Designing a nanobody against an FeS cluster biogenesis protein

How can one binder suit oily side chains, positive charges and exposed backbone all at once? This site, on an FeS cluster biogenesis domain-containing protein from Bacillaceae, mixes all three across its strands and loops. Every complex described here is modelled, and every binding outcome is a prediction drawn from those models, not a measurement.

Target sequence: MHLTITPEAKVLLDRLNTDNNHYLVLWYDTEGCGCGVNGIPTIRFTNEKDPLDIKVENEVYPILIHKQQATFFAEDMKLDVKGEMFRLSSPEGILNPFISAQSVCVV

Starting nanobody, numbered sequentially along the chain: QLQLVESGGGLVQAGGSLRLSCTASGSTTYEGWFRQGPGKEREFVAYIVVSNGNTYYADSVKGRFTISRDNAKNTLYLQMNSLKSEDTAVYYCAAIPADDDDLTVWGKGTRVTVSS

Modelled complex:
Amino acid sequence: MHLTITPEAKVLLDRLNTDNNHYLVLWYDTEGCGCGVNGIPTIRFTNEKDPLDIKVENEVYPILIHKQQATFFAEDMKLDVKGEMFRLSSPEGILNPFISAQSVCVV
Amino acid sequence: QLQLVESGGGLVQAGGSLRLSCTASGSTTYEGWFRQGPGKEREFVAYIVVSNGNTYYADSVKGRFTISRDNAKNTLYLQMNSLKSEDTAVYYCAAIPADDDDLTVWGKGTRVTVSS
């Protein structure tokens, strides 16, 4: 499992990481879904590593995903910036079109 | 070239309701509402997945706002209930064209003012 982080996305991540979080986590968010049927793949910062977390390969950030959530993501992915929002995509299509800076920063 | 036209903004009292519309000139895969309040950055409000109708909301609007779509009219809606002064903003429609998923298209925005 590999995530490509574009230079534009790295710049925005660095700007947002004011609390010096050590990890990004790929997160399948069921709390944000208004329809109640499916969650949505997203990202967030964390300093916590769960024993069931596995590594996502990249050259830019330590990235984690919970092993049970990996099925909601793709083997190869890209994190980019479009119109001030992150976009998470794969060769098969967009996983999350609009990830806001606020959703990446856990309060 | 995909174009988005918003309408429905205006002045409303706190506790009131308002419905925004956004008509797209072509096919889309994702459509959403964003807003920019005075002195603030643009923030996410809600989006819908066109193919399956799944919806997603910012925490600040859950239970008060409802995003929906009329597929026959190619029109996106935002029903805003229980409006607060904090909801005062320019509201923007955004979409991803079905034929170019590297692009985000924005409308010109419609102003919503919530008076106390």

The target offers hydrophobic I40, M85, I94, P97 and F98, along with positively charged K82 and R87. All mutations are in the binder, and each step is made from, and compared with, the best design so far.

Step 1. Q: Binder Y47 rests on target I40, P97 and F98. Does Y47→S improve predicted binding? A: No, it declines. The model finds no reliable placement for the binder, probably because little serine cannot cover the hydrophobic surface that the ring does.

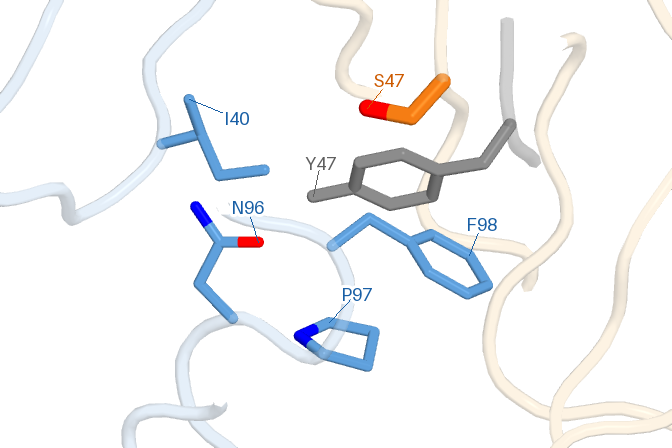
Y47→S, with the old side chain in gray, the new one in orange, and target I40, N96, P97 and F98 in blue. Here and below, any dashes link polar atoms that lie close in one sampled model; some don't hold up in repeat predictions, and the text doesn't count them.

Step 2. Q: Binder E31 has no steady partner, I96 touches target R87, I94 and F98, and binder T104 hydrogen-bonds to target R87. Which way does predicted affinity move with E31→M + I96→V + T104→L? A: Downward. No trustworthy complex emerges. Losing threonine's hydrogen bond may matter, but the three effects cannot be separated.

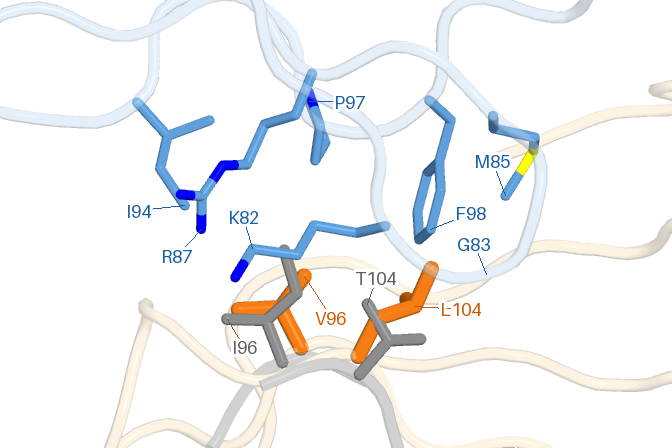
I96→V and T104→L near target K82, R87, I94 and F98.

Step 3. Q: What happens to binding with I96→V alone, which trims the side chain touching target R87, I94 and F98? A: It is predicted to stay about level, and the mutation is not kept. Valine reaches only F98, but binder Y30 picks up target F98 and binder Y56 picks up target G39, which may compensate.

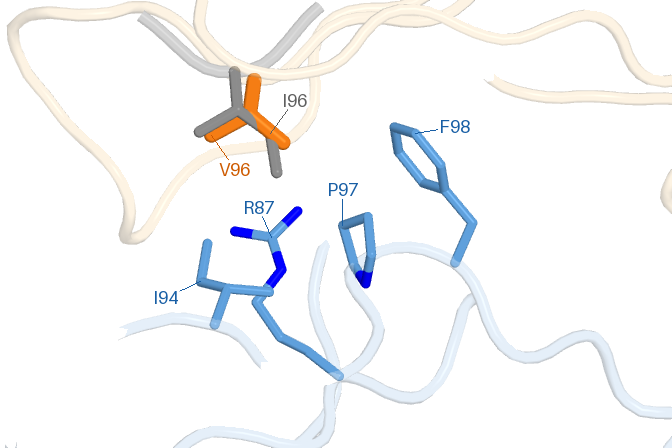
I96→V beside target R87, I94, P97 and F98.

Step 4. Q: Is the I96→T variant, altered at that same contact with target R87, I94 and F98, a worse binder? A: Yes, it is predicted to be worse, and its placement is uncertain. Threonine is about the size of the tolerated valine, so the likely problem is a polar hydroxyl in an oily spot.

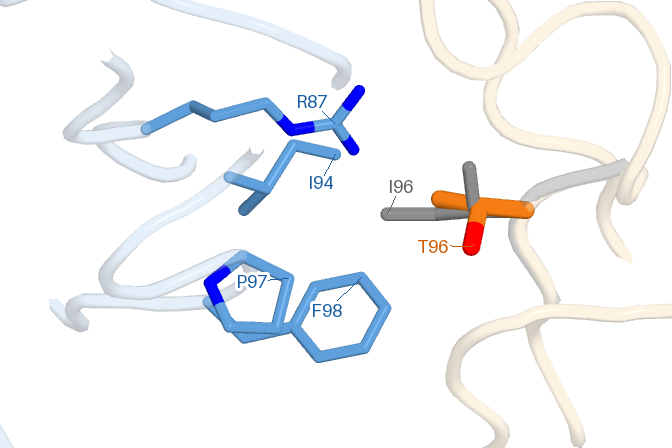
I96→T laid onto the earlier design's pose, with target R87, I94, P97 and F98.

Step 5. Q: Binder Y30 lies against target I94 and P97 and hydrogen-bonds to the I94 backbone. Does Y30→M improve modelled binding? A: No, it declines, with no dependable pose. Methionine is hydrophobic, but presumably cannot replace a rigid ring tipped with a hydroxyl.

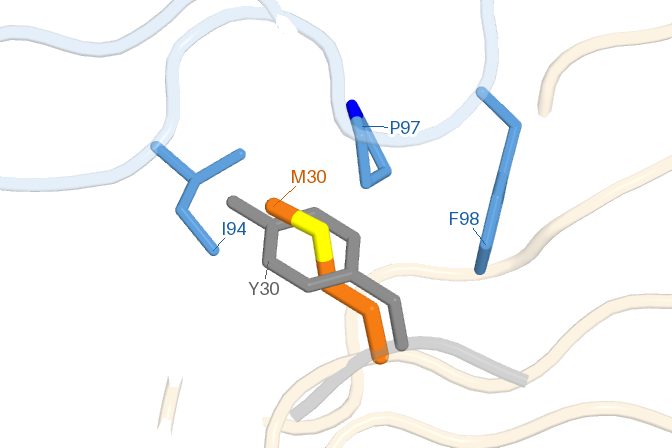
Y30→M next to target I94, P97 and F98.

Step 6. Q: Binder A94 has no steady target contact. Where does predicted affinity go with A94→I? A: It stays roughly put, so the starting design stands. The isoleucine and binder Y30 both gain contact with target F98, while binder D102 loses its backbone hydrogen bond to target K82. The gains and the loss may cancel.

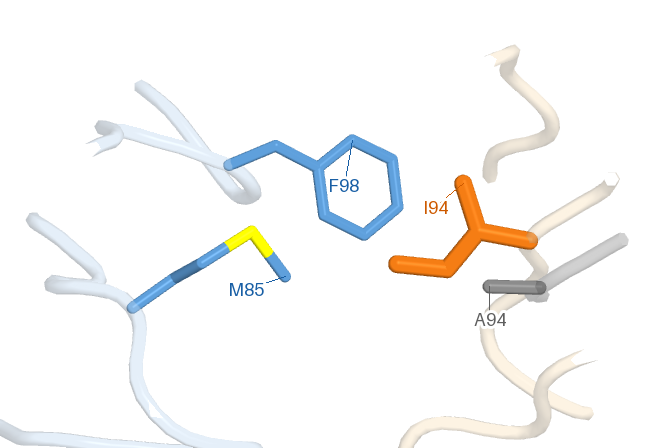
A94→I with target M85 and F98.

Step 7. Q: Binder I96 touches target R87, I94 and F98, while binder T104 and the D101 backbone hydrogen-bond to that arginine. What happens with I96→V + D101→E + T104→Y? A: Binding is predicted to improve, and all three are carried forward. V96 touches only F98, and E101 keeps the backbone bond while reaching target I94. Y104 lies against target K82, P97 and F98 and hydrogen-bonds to the P97 backbone. Binder D102 loses its backbone bond to K82 but gains a salt bridge with R87, and binder W106 meets target M85. The broader coverage plausibly helps, though this step credits no single mutation.

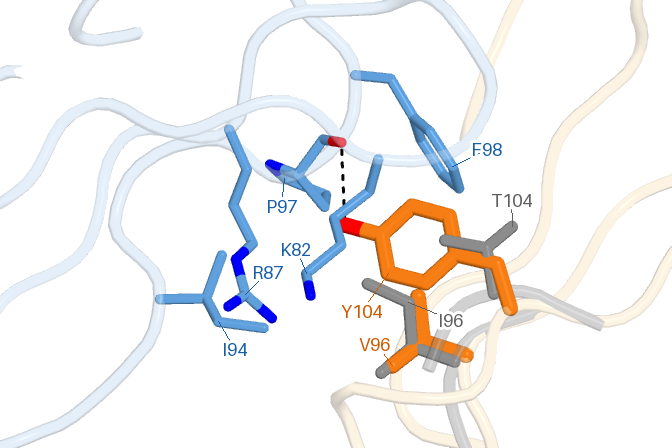
T104→Y and I96→V among target K82, R87, I94, P97 and F98.

Step 8. Q: Binder P97 and L103 make no steady target contact. Is P97→D + L103→K worse than the best design so far? A: No, it is predicted to bind better, and both are kept. Neither new residue holds the target, although binder W106 gains a hydrogen bond to the target G83 backbone. The benefit may be indirect, perhaps through loop shape.

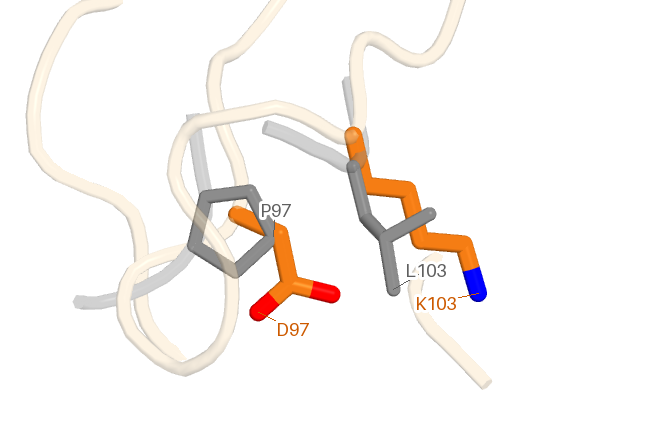
P97→D and L103→K, with no target residue near enough to draw.

Step 9. Q: Binder T28 and K103 lack steady contacts, whereas Y104 now spans target K82, G83, M85, P97 and F98 and bonds to the P97 backbone. Does T28→V + K103→T + Y104→L improve predicted binding? A: No, it declines sharply, and the model cannot settle on a pose. Losing the well-connected tyrosine is the natural suspect, but the other mutations may contribute.

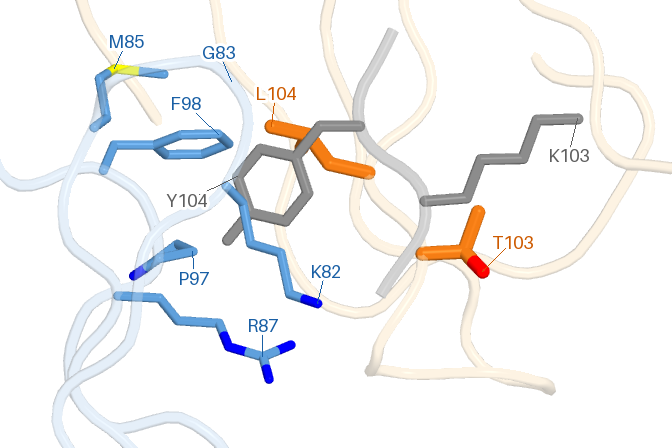
Y104→L and K103→T with target K82, M85, P97 and F98.

Step 10. Q: Binder V96 touches target F98, and binder D102 touches target K82 and forms a salt bridge with R87. Which way does computed affinity move with V96→L + D102→G? A: Downward. Leucine reaches target P97 as well as F98, but glycine only grazes K82 and R87. A salt bridge between binder R42 and target E84 also disappears. Lost charge pairing may outweigh the extra packing, though neither mutation is isolated.

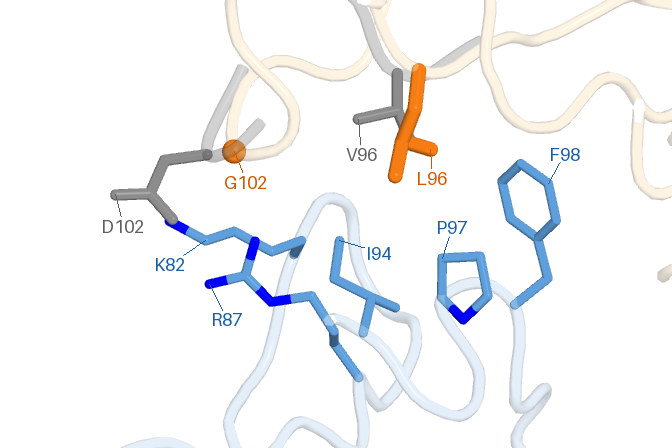
V96→L and D102→G near target K82, R87, P97 and F98.

Step 11. Q: What happens when D102→Q alone replaces the acid beside target K82 and R87? A: Predicted binding deteriorates greatly. Glutamine hydrogen-bonds to both, but binder Y104 and W106 lose hold of target G83. A neutral amide seems a poor substitute for a negative charge next to two positive ones.

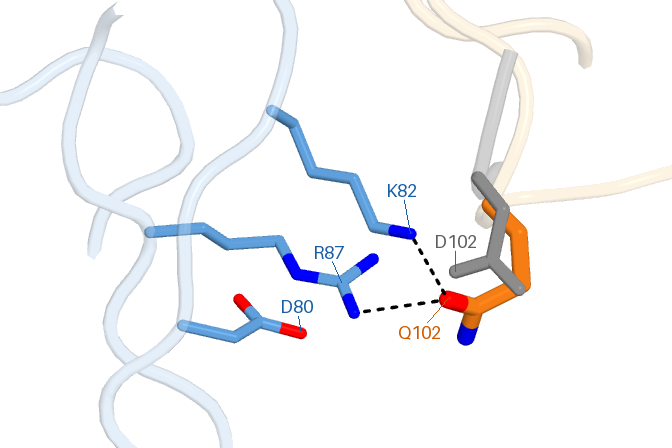
D102→Q beside target D80, K82 and R87.

Step 12. Q: Binder N54 just brushes target N38, as binder A94 does target F98. Is the N54→Q + A94→F variant a worse binder? A: Yes, it is predicted to be far worse. Q54 meets target C35 and N38, and F94 presses on F98, yet binder R42, E43 and Y56 lose contact with target E84, Q102 and G39, respectively. Added bulk at either position may disturb the fit elsewhere.

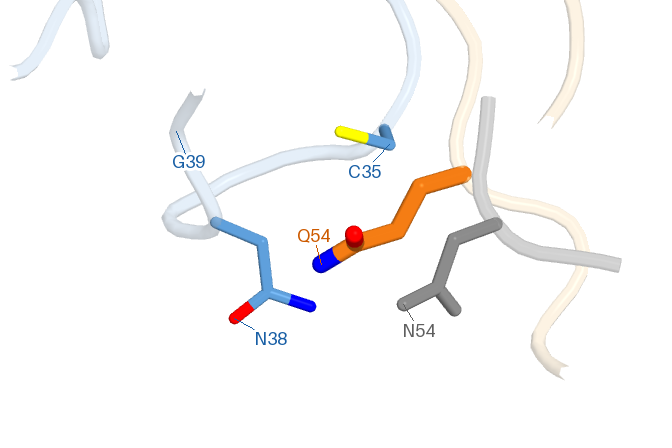
N54→Q with target C35, N38 and G39.

Step 13. Q: Binder E101 touches target I94 and bonds through its own backbone to target R87. Does the reversion E101→D improve predicted binding? A: No, it declines. The backbone bond survives, but the I94 contact goes, as do those of binder Y104 and W106 with target G83. Since the charge is unchanged, glutamate's extra length appears useful.

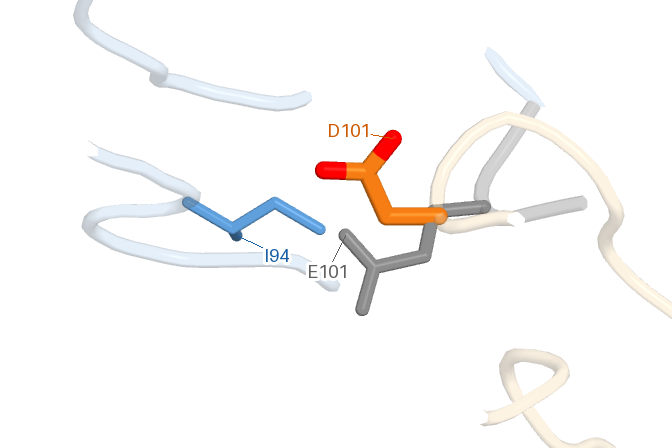
E101→D next to target I94.

Step 14. Q: Binder D102 sits against target K82 and pairs with R87. Where does predicted affinity go with D102→F? A: Steeply downward. The ring lies on target R87, G93 and I94, the pose shifts, and binder Y47 leaves target P97, among other losses. Hydrophobic packing apparently cannot replace the salt bridge.

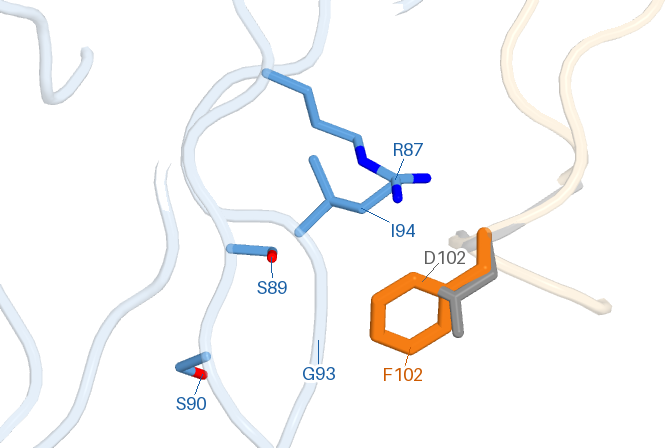
D102→F, with the old binder laid onto the new pose, near target R87, G93 and I94.

Step 15. Q: Binder Y30 covers target I94, P97 and F98; binder Y56 covers target N38, G39 and I40; and binder D102 engages target K82 and R87. What happens with Y30→V + Y56→F + D102→K? A: Modelled binding deteriorates severely, leaving no credible pose. Lysine may repel the two positive residues and valine may leave a gap, but the blame cannot be apportioned.

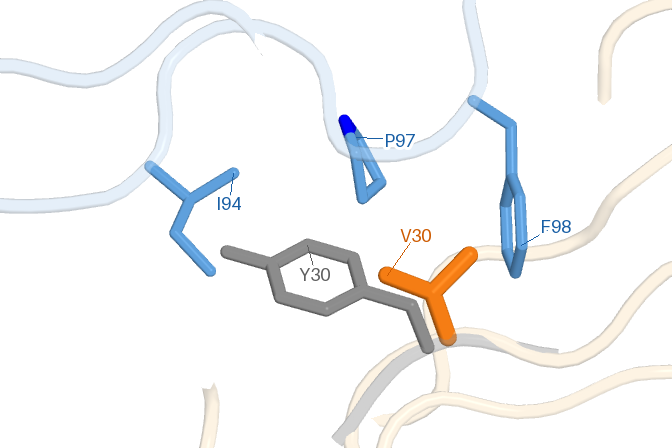
Y30→V beside target I94, P97 and F98.

Step 16. Q: Binder Y104 fits against target K82, G83, M85, P97 and F98 and bonds to the P97 backbone. Is Y104→W worse than the best design so far? A: Yes, predicted binding is far worse, and the placement is unreliable. Tryptophan is also aromatic, but its larger ring probably cannot reproduce tyrosine's fit and hydrogen bond.

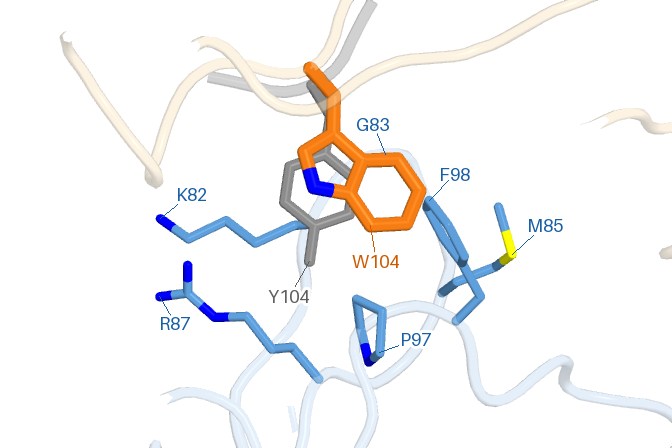
Y104→W among target K82, G83, M85, P97 and F98.

Step 17. Q: Binder V96 rests on target F98. Does V96→Y improve computed binding? A: No, it falls steeply, and no convincing complex forms. With isoleucine and valine both tolerated earlier, tyrosine is probably too large for this space.

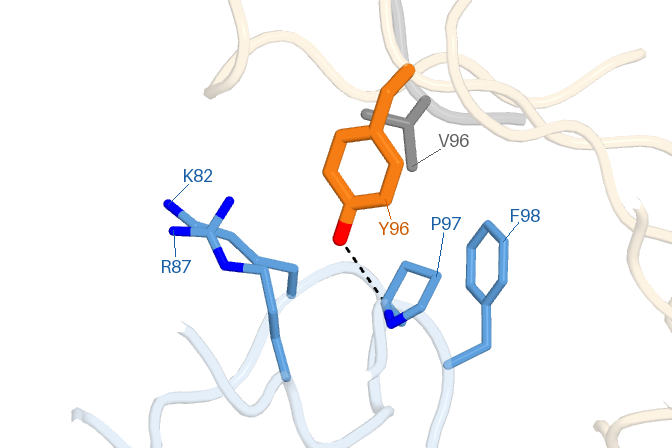
V96→Y near target K82, R87, P97 and F98.

Step 18. Q: Which way does predicted affinity move with Y104→L alone, replacing the ring that covers target K82, G83, M85, P97 and F98? A: Far downward, with no secure pose. This mutation could account for step 9 by itself. Since leucine and tryptophan both fare badly, the position seems to favor tyrosine's particular shape and hydroxyl.

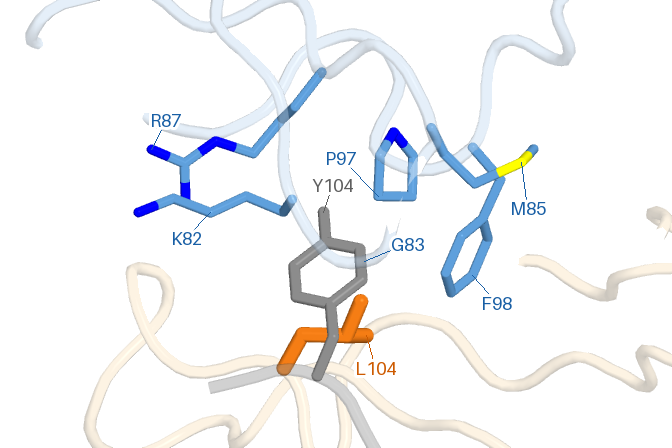
Y104→L with target K82, G83, M85, P97 and F98.

Step 19. Q: Binder A94 only skims target F98. What happens when the best design so far carries A94→I? A: Binding is predicted to improve, and the mutation is kept. Isoleucine settles against F98. Binder F44 gains target V37, and binder D59 hydrogen-bonds to target N38 and the G36 backbone while escaping the like charge of target D29. Binder R42 and E43 lose target E84 and Q102. The same mutation makes little difference in step 6, so its value appears to depend on the mutations adopted since.

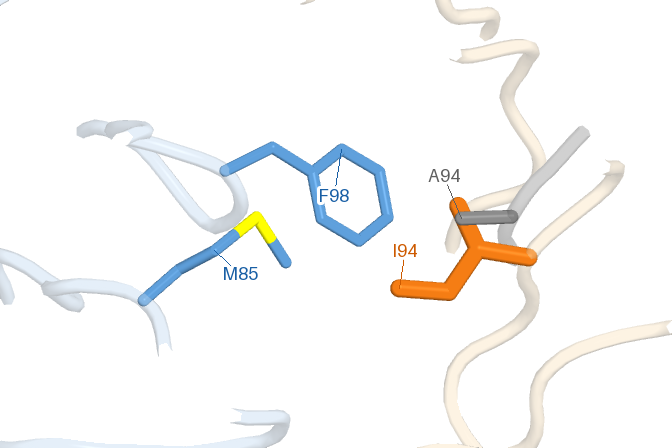
A94→I beside target M85 and F98.

The overall best design carries A94→I + I96→V + P97→D + D101→E + L103→K + T104→Y. It is predicted to bind far better than the start, with moderate confidence in the modelled interface.

Final sequence: QLQLVESGGGLVQAGGSLRLSCTASGSTTYEGWFRQGPGKEREFVAYIVVSNGNTYYADSVKGRFTISRDNAKNTLYLQMNSLKSEDTAVYYCIAVDADDEDKYVWGKGTRVTVSS

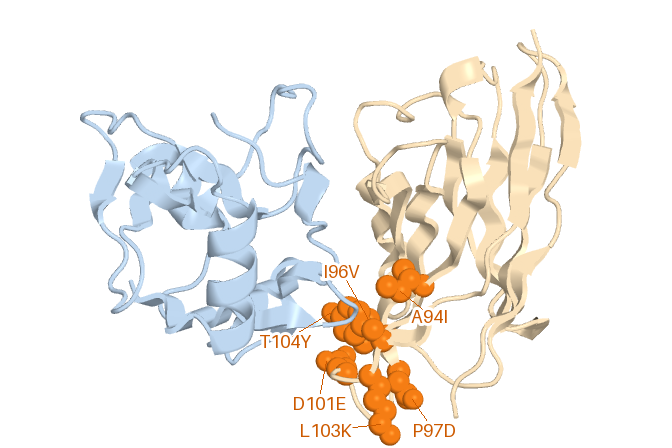
The whole final complex, with the target in pale blue, the binder in pale orange, and side chains that differ from the start as orange spheres.

What does this target want from a binder? The predictions favor a close hydrophobic fit around target F98, supplied by binder Y30, F34, Y47, I94, V96 and Y104. They prefer tyrosine at binder positions 30, 47 and especially 104, where it also hydrogen-bonds to the target P97 backbone. Binder position 96 suits a compact, nonpolar side chain, and isoleucine at 94 helps once the neighbouring loop carries the other mutations.

Beside that patch, the predictions favor a negative charge at binder 102 to pair with target K82 and R87, and glutamate at binder 101 to reach target I94. Binder D97 and K103 are favored as a pair, despite making no steady target contact. The changes to avoid are removing the acid at 102, putting a polar or bulky residue at 96, and replacing the tyrosines at 30, 47 or 104, even with tryptophan at the last.